The binder in this study covers an exposed β-strand of an SDR family oxidoreductase from Chloroflexota, along with the loop that follows it and parts of the neighbouring strands and helices. All structures and outcomes here are computed predictions, and none is measured.

Target sequence: MGKNLHSLLNNAGIVREDTPKPIWEITDESWKTGIEVNLSTAFYCSRAVSKHMADRGNGKIINVSSGFGFRGGRDNYMYCAGKGGIVNLTRVLATSLGRYGIQTNCIVPGFIPTEVTDPNSERSKTRGRFIPIGRVGTPPEIGP

Starting binder: MTAEEMAQKRKERLQARFASELPNEEIEVAVEVDEGPGGALSAAVYLGEEEFTLRMAVIVSDVITEVFEEARAQ

Structure prediction before any mutation:
């Protein structure tokens, strides 16, 4: 089984804040650390492997987001922002690295968007319908 | 093959692979395929399970690639 020796799985991240805090209690340091862990590490690791993959003409990068990349969890600032960034970082990497034979894709655990599966399903309607600012979240279009 | 057709093929193949390789799990799957500038494609694979395993990730990676390469061979 050697066929995916040249794959990168970016699954780093703090899954959840242990203690929710209101926004005025989030320090600059806490914010920077949360973004670093939940978003920047995917960029660093992708950067670290991309030249080698491009030189070979193939490679697979898989980023792991979350339902909180599409929904804002109460007081879960850094995780939600980081995982939202993962979705669009995946698109940027696909657009930018595809010509080198590198495939970049995203896995989103714990979330099934209503518009993709069955807009009339009650289960899909409740999981992804309401965003705290009163808009229904539509998943961003995500390429290869 | 269009992005929508590729997404549907990936969804169906993932459902079959999860049923075959992880028969004791009920894993809801949705797939979107985005087409960016220059025809660049990326997939988002949504899983109804919050916890997923390395085996699930490998299955997803393999299916994404298989369908992409089949489309290129046409």
């Amino acid at each position: 089984m050697g066929k995916n020796l040249h794959s990168l799985l970016n699954n780093a991240g703090i899954v959840r804040e242990d203690t929710p805090k209101p926004i005025w209690e989030i320090t600059d340091e806490s914010w920077k650390t949360g973004i670093e862990v939940n978003l920047s590490t995917a960029f660093y690791c992708s950067r670290a492997v991309s030249k080698h993959m491009a030189d070979r003409g193939n490679g697979k990068i898989i980023n792991v987001s979350s339902g909180f990349g599409f929904r804002g969890g109460r007081d879960n600032y850094m995780y939600c922002a980081g995982k939202g960034g993962i979705v669009n970082l995946t698109r940027v990497l696909a657009t930018s690295l595809g010509r080198y034979g590198i495939q970049t894709n995203c896995i989103v655990p714990g979330f099934i968007p209503t518009e993709v599966t069955d807009p009339n399903s009650e289960r899909s309607k409740t999981r992804g319908r309401f965003i705290p600012i009163g808009r229904v979240g539509t998943p961003p279009e995500i390429g290869p | 093959m269009t992005a929508e057709e590729m997404a549907q093929k990936r969804k169906e193949r993932l459902q079959a692979r999860f049923a075959s390789e992880l028969p004791n799990e009920e894993i809801e799957v949705a797939v979107e395929v985005d087409e960016g500038p220059g025809g660049a494609l990326s997939a988002a694979v949504y899983l109804g399970e919050e916890e997923f395993t390395l085996r699930m990730a490998v299955i997803v990676s393999d299916v994404i690639t298989e369908v992409f390469e089949e489309a290129r061979a046409q």

The binder's second strand pairs with target Cys106 and Val108 through backbone hydrogen bonds, with its first strand and second helix on either side. Each variant is made from, and compared with, the best design so far.

Problem: How do R10Y and A43H together affect predicted binding?

Solution: It suffers badly. Binder Tyr10, in the first helix, only grazes target Gln103. On the pairing strand, His43 keeps alanine's backbone bonds but loses its close fit against target Asn105, and the binder shifts. The ring may be too bulky here.

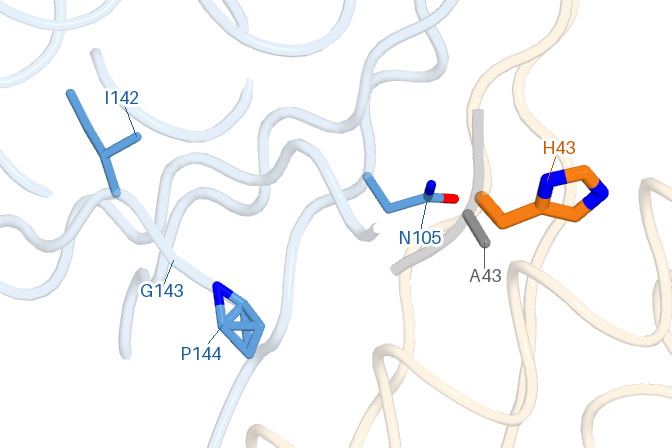
A43H near target Asn105, with the old side chain gray, the new one orange and target residues blue. Only one of the repeated predictions is pictured each time, with dashes for its possible hydrogen bonds; a bond that most other predictions lack is treated as absent in the text.

Problem: The variant with E49S and E50K should bind better. Agree or disagree?

Solution: Agree, it is predicted to bind better, and both substitutions carry forward. These binder loop positions give up a backbone bond and side-chain contact with target Gly110, and now brush target Pro132 and Ile133 as the pose shifts. Shedding negative charge may help, but the contacts don't explain the gain.

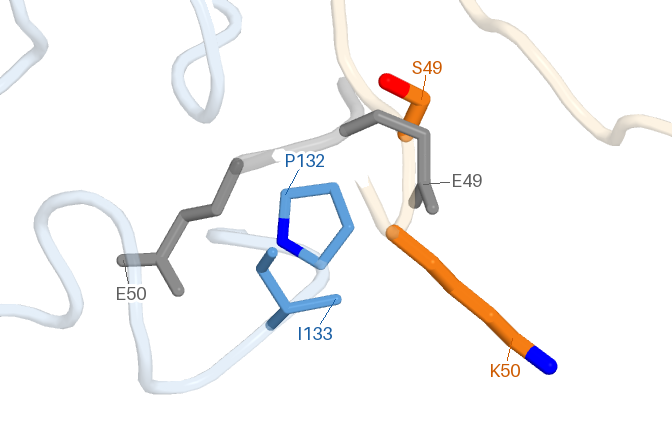
E49S and E50K near target Pro132 and Ile133, with the old binder overlaid on the new pose.

Problem: Do Y46L and L47N raise, lower or preserve predicted binding?

Solution: They lower it sharply. On the pairing strand, binder Tyr46 nestles among target Phe70, Val108, Phe111 and Pro113, while Leu47 rests on target Ile107. Their replacements make only glancing contacts in a different pose, suggesting that this greasy patch needs ample nonpolar surface.

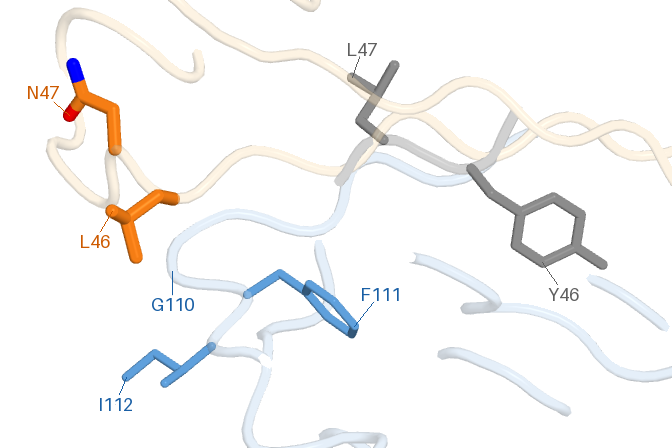
Y46L and L47N near target Gly110, Phe111 and Ile112, with the old binder overlaid on the new pose.

Problem: With E32L and S49Q introduced, is binding predicted to drop?

Solution: Yes, steeply. Position 32, on the binder's first strand, moves from target Val116 to Arg91, and binder Gln49 restores the backbone bond to target Gly110. But the shift pulls binder Phe52 off target Ile107 and binder Phe68 off target Gln103, which may outweigh those gains.

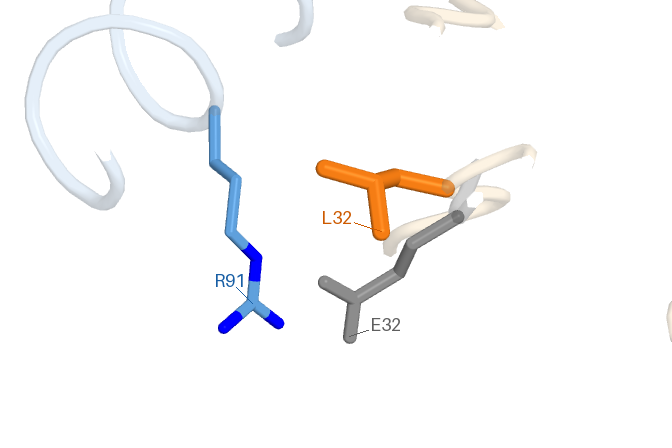
E32L beside target Arg91, with the old binder overlaid on the new pose.

Problem: Would you keep or drop the variant with A30P and F68L?

Solution: Drop it; predicted binding is far worse, with no reliable placement on the target. Binder Ala30 had touched target Ile112, and Phe68, on the second helix, target Gln103. Proline lacks a backbone NH and could disrupt the first strand, though the lost ring may also matter.

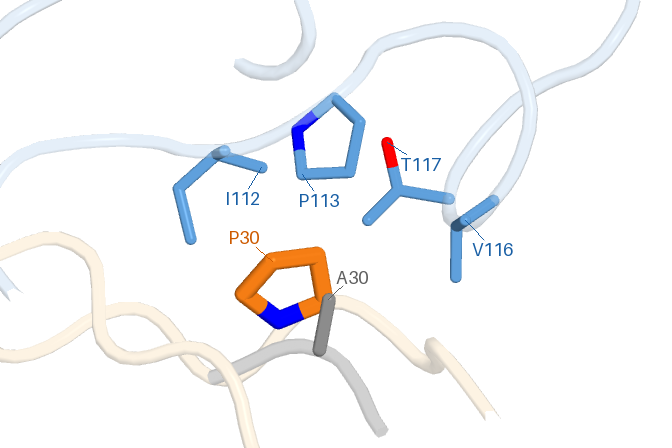
A30P near target Ile112 and Val116, overlaid on the earlier pose.

Problem: What is the predicted outcome of V29N with D34L?

Solution: Severely impaired binding, and an uncertain pose. On the binder's first strand, Val29 had skimmed target Ile112 and Asp34 had formed a salt bridge with target Arg91. Leucine cannot make that bridge, and asparagine favors strands less than valine does; either could contribute.

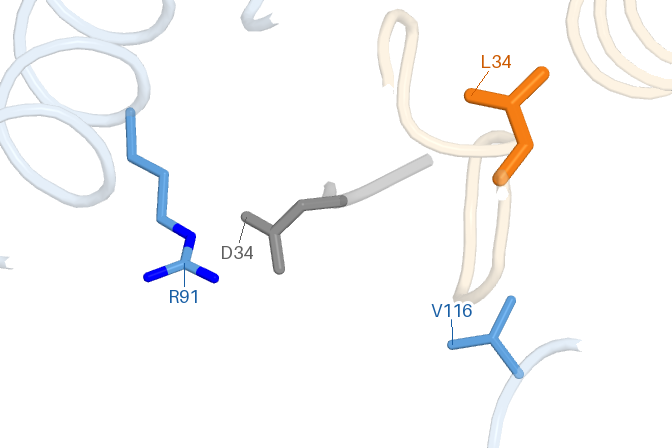
D34L near target Arg91 and Val116, overlaid on the earlier pose.

Problem: What do S42L and L47K do to predicted binding?

Solution: It falls greatly, and the binder docks differently. On the pairing strand, Leu42 leans on target Asn105, which serine barely reached. Binder Lys47, however, loses leucine's hold on target Ile107 and its backbone bonds to target Val108 and Gly110. A charge probably suits this nonpolar spot poorly.

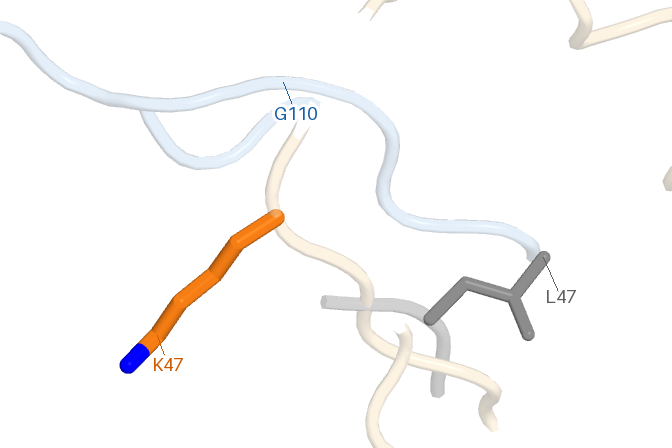
L47K near target Gly110, with the old binder overlaid on the new pose.

Problem: S42T with S49K should make a better binder. Agree or disagree?

Solution: Disagree; predicted binding is much worse. Binder Thr42 firms up serine's faint contact with target Arg91, and as the pose shifts, binder Lys49 and Leu47 regain backbone bonds to target Gly110 and Phe111. These added contacts leave the loss unexplained.

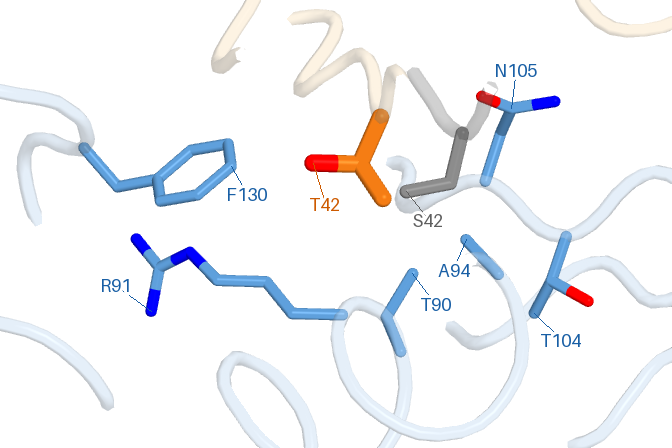
S42T among target Thr90, Arg91, Ala94 and Asn105.

Problem: Consider F52M with E69D. Does predicted binding rise, fall or hold?

Solution: It falls. In the binder's loop, Met52 meets the same target residues as phenylalanine, Val64, Ile107 and Pro109, while Asp69 on the second helix just reaches target Gln103. A rigid ring may fill this hollow better than a flexible chain, but the substitutions are not tested separately.

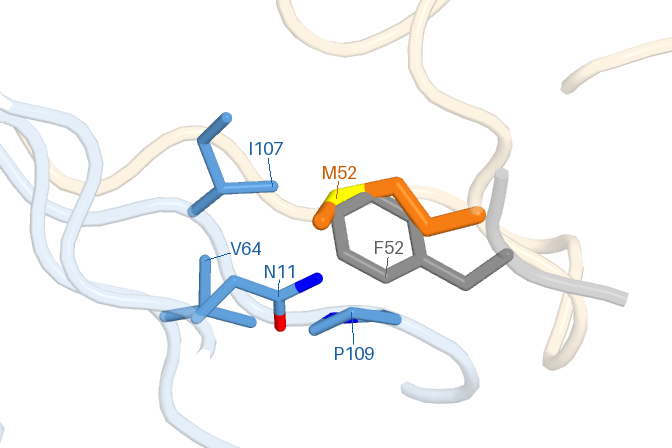
F52M beside target Val64, Ile107 and Pro109.

Problem: Suppose V60W and S61Y are introduced. Is binding expected to weaken?

Solution: Yes, drastically, and no dependable pose emerges. On the second helix, binder Val60 had sat against target Ile107, while Ser61 hydrogen-bonded to target Lys60 and touched target Ile62. Two large rings probably cannot fit where the helix lies so close.

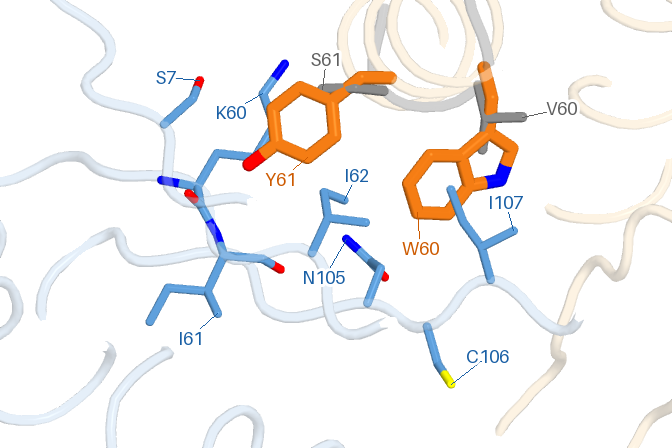
V60W and S61Y near target Lys60, Ile62 and Ile107, overlaid on the earlier pose.

Problem: Is the variant with D34H and I64V one to keep or drop?

Solution: Keep it; predicted binding improves, and both substitutions carry forward. Binder His34 lies against target Arg91 in place of the salt bridge. On the second helix, the smaller Val64 still touches target Asn105, and binder Glu69 gains a hydrogen bond to target Gln103. The helix may sit more snugly, though neither substitution can claim the credit alone.

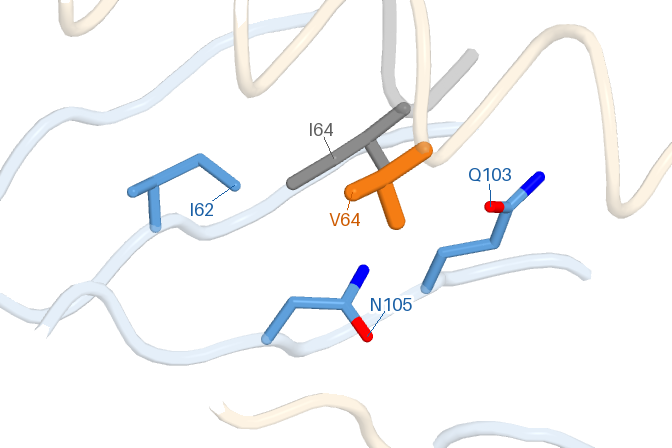
I64V beside target Ile62, Gln103 and Asn105.

Problem: How would you describe predicted binding after E32G and A43V?

Solution: Heavily impaired, with no clear binding position. Binder Glu32 had rested on target Val116, and Ala43 on target Asn105. Glycine may loosen the first strand, while branched valine may crowd the strand pairing.

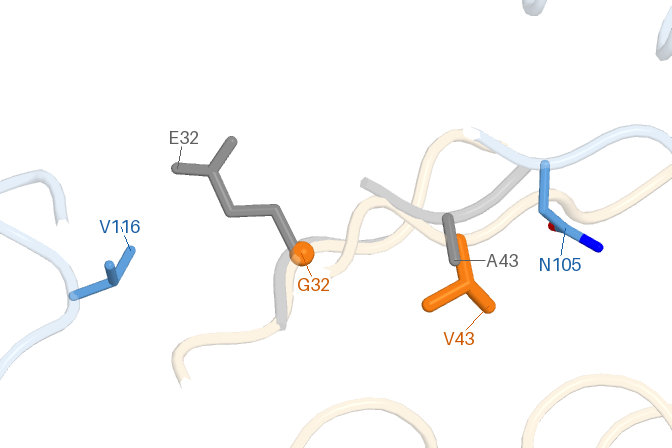
E32G and A43V near target Val116 and Asn105, overlaid on the earlier pose.

Problem: What effect do A43S and A44T have on predicted binding?

Solution: Essentially none, so neither is adopted. Binder Ser43 fits less closely against target Asn105 but keeps the backbone bonds, and Thr44 adds light contacts with target Phe70 and Arg91. Serine's small size may explain why this variant fares better than those with histidine or valine at 43.

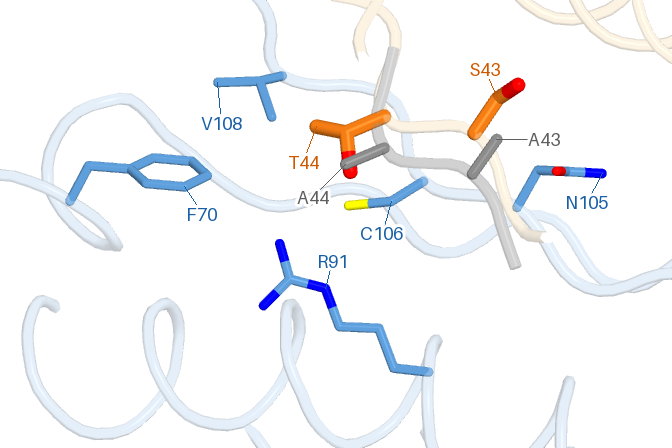
A43S and A44T near target Phe70, Arg91, Asn105, Cys106 and Val108.

Problem: P37I with L47G should improve binding. Agree or disagree?

Solution: Disagree; it is predicted to bind far worse. Binder Ile37 loses proline's light touch on target Thr95. Gly47 keeps its backbone bonds but has no side chain for target Ile107, and binder Phe52 leaves its hollow as the pose shifts. Backbone pairing alone seems insufficient.

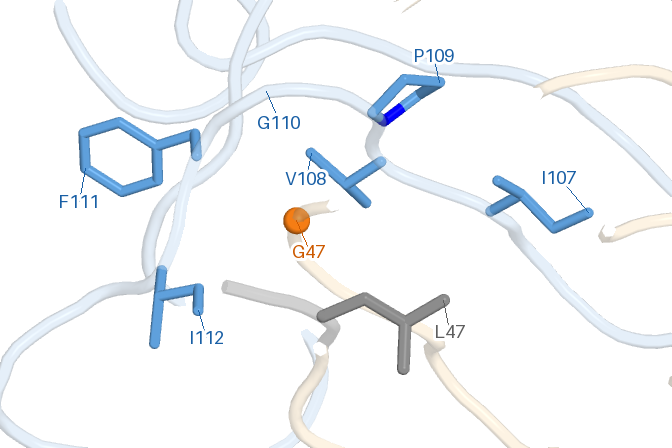
L47G beside target Ile107, Val108 and Gly110.

Problem: Do E32R and A44T strengthen, weaken or preserve predicted binding?

Solution: They preserve it, and the best design so far stands. Binder Arg32 trades contact with target Val116 for a salt bridge to target Glu115, perhaps an even exchange. Binder Thr44 again only brushes target Phe70, Cys106 and Val108.

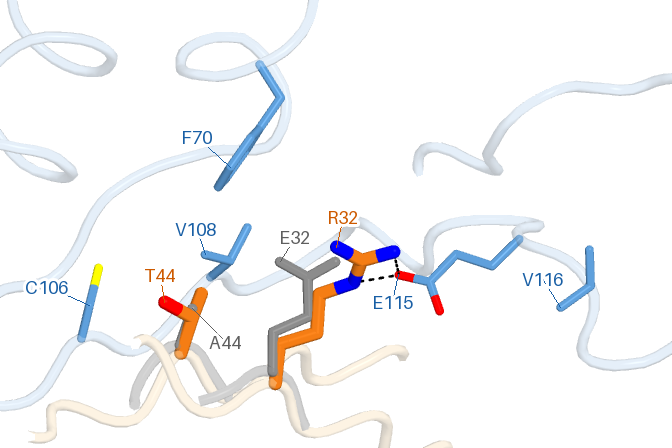
E32R and A44T near target Glu115, Val116, Phe70 and Val108.

Problem: Assume E28A and D62V are made. Is binding predicted to decline?

Solution: Yes, by a wide margin, and the pose becomes uncertain. Binder Glu28, on the first strand, had lain against target Ile112, and Asp62, on the second helix, had formed a salt bridge with target Lys60. Alanine's shorter reach and valine's lack of charge could each be costly.

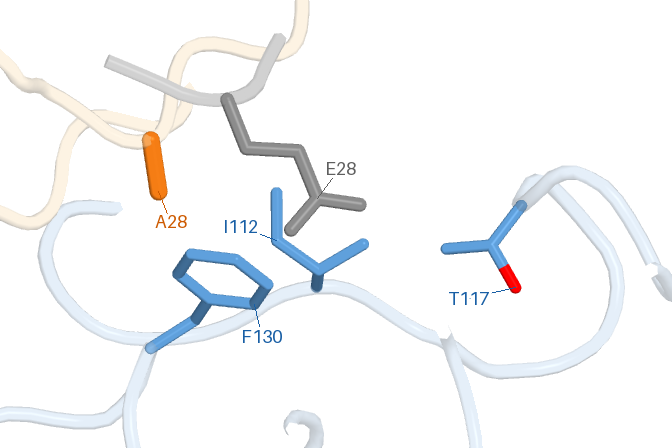
E28A near target Ile112 and Thr117, overlaid on the earlier pose.

Problem: Would you keep the variant carrying E32K and E69F?

Solution: Drop it; predicted binding suffers greatly and the pose shifts. Binder Lys32 only skims target Glu115, without the bridge arginine makes or glutamate's contact with target Val116. Binder Phe69 cannot supply the side-chain hydrogen bond to target Gln103. Both losses plausibly count.

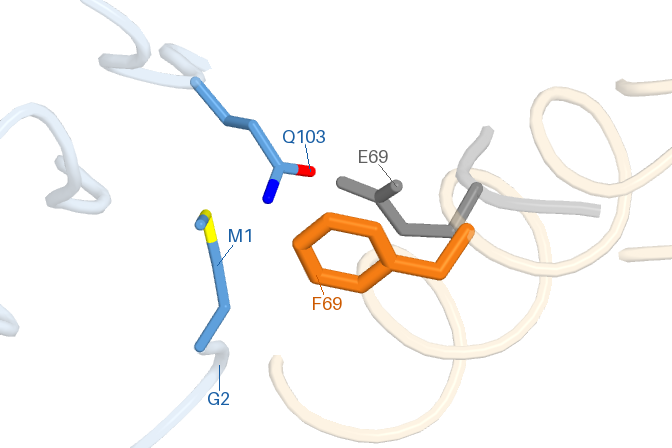
E69F near target Gly2 and Gln103.

Problem: What binding outcome is predicted for E28I with E32D?

Solution: Strongly impaired binding. Binder Ile28 moves from target Ile112 to Arg123, and the shorter Asp32 leaves target Val116 to graze Arg91. Binder Tyr46 also loses target Pro113, suggesting that the shift loosens the grip on the target's loop.

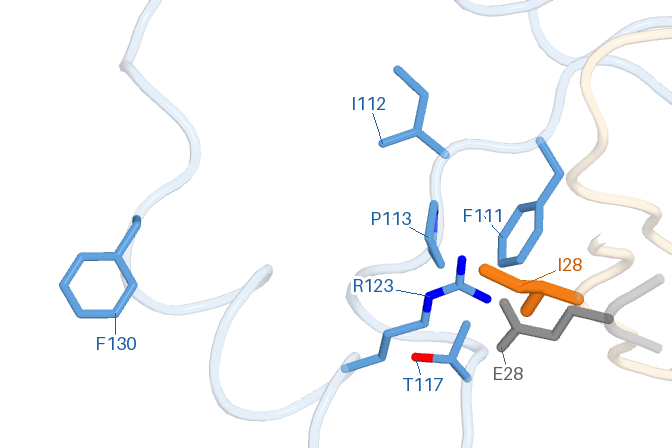
E28I near target Ile112, Pro113 and Arg123, in close-up.

The best design overall carries E49S, E50K, D34H and I64V. It is predicted to bind far better than the start, with a confidently modelled interface.

Final binder: MTAEEMAQKRKERLQARFASELPNEEIEVAVEVHEGPGGALSAAVYLGSKEFTLRMAVIVSDVVTEVFEEARAQ

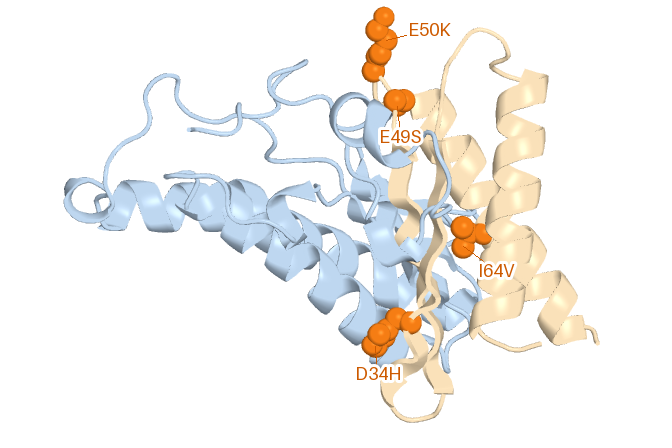
The final complex, with the target pale blue, the binder pale orange and side chains that differ from the start as orange spheres.

Because every variant pairs two substitutions, lessons about single positions are inferences. The predictions favor a binder strand whose residues 43, 45 and 47 bond to the target's backbone from Asn105 to Gly110. They favor alanine or serine at binder position 43, tyrosine at 46 for the patch around target Phe70 and Phe111, and leucine at 47 with phenylalanine at 52 to cover target Ile107.

Along the binder's helix, they favor compact side chains at 60, 61 and 64, Asp62 facing target Lys60, and Phe68 and Glu69 beside target Gln103. On its first strand, they favor Glu28 and Ala30 against target Ile112, glutamate or arginine at 32, and histidine against target Arg91, with Ser49 and Lys50 in the binder's loop. They argue against bulk at the tight positions, proline or glycine at the strand sites tested, and chasing extra backbone bonds to the target's loop at the expense of nonpolar contacts.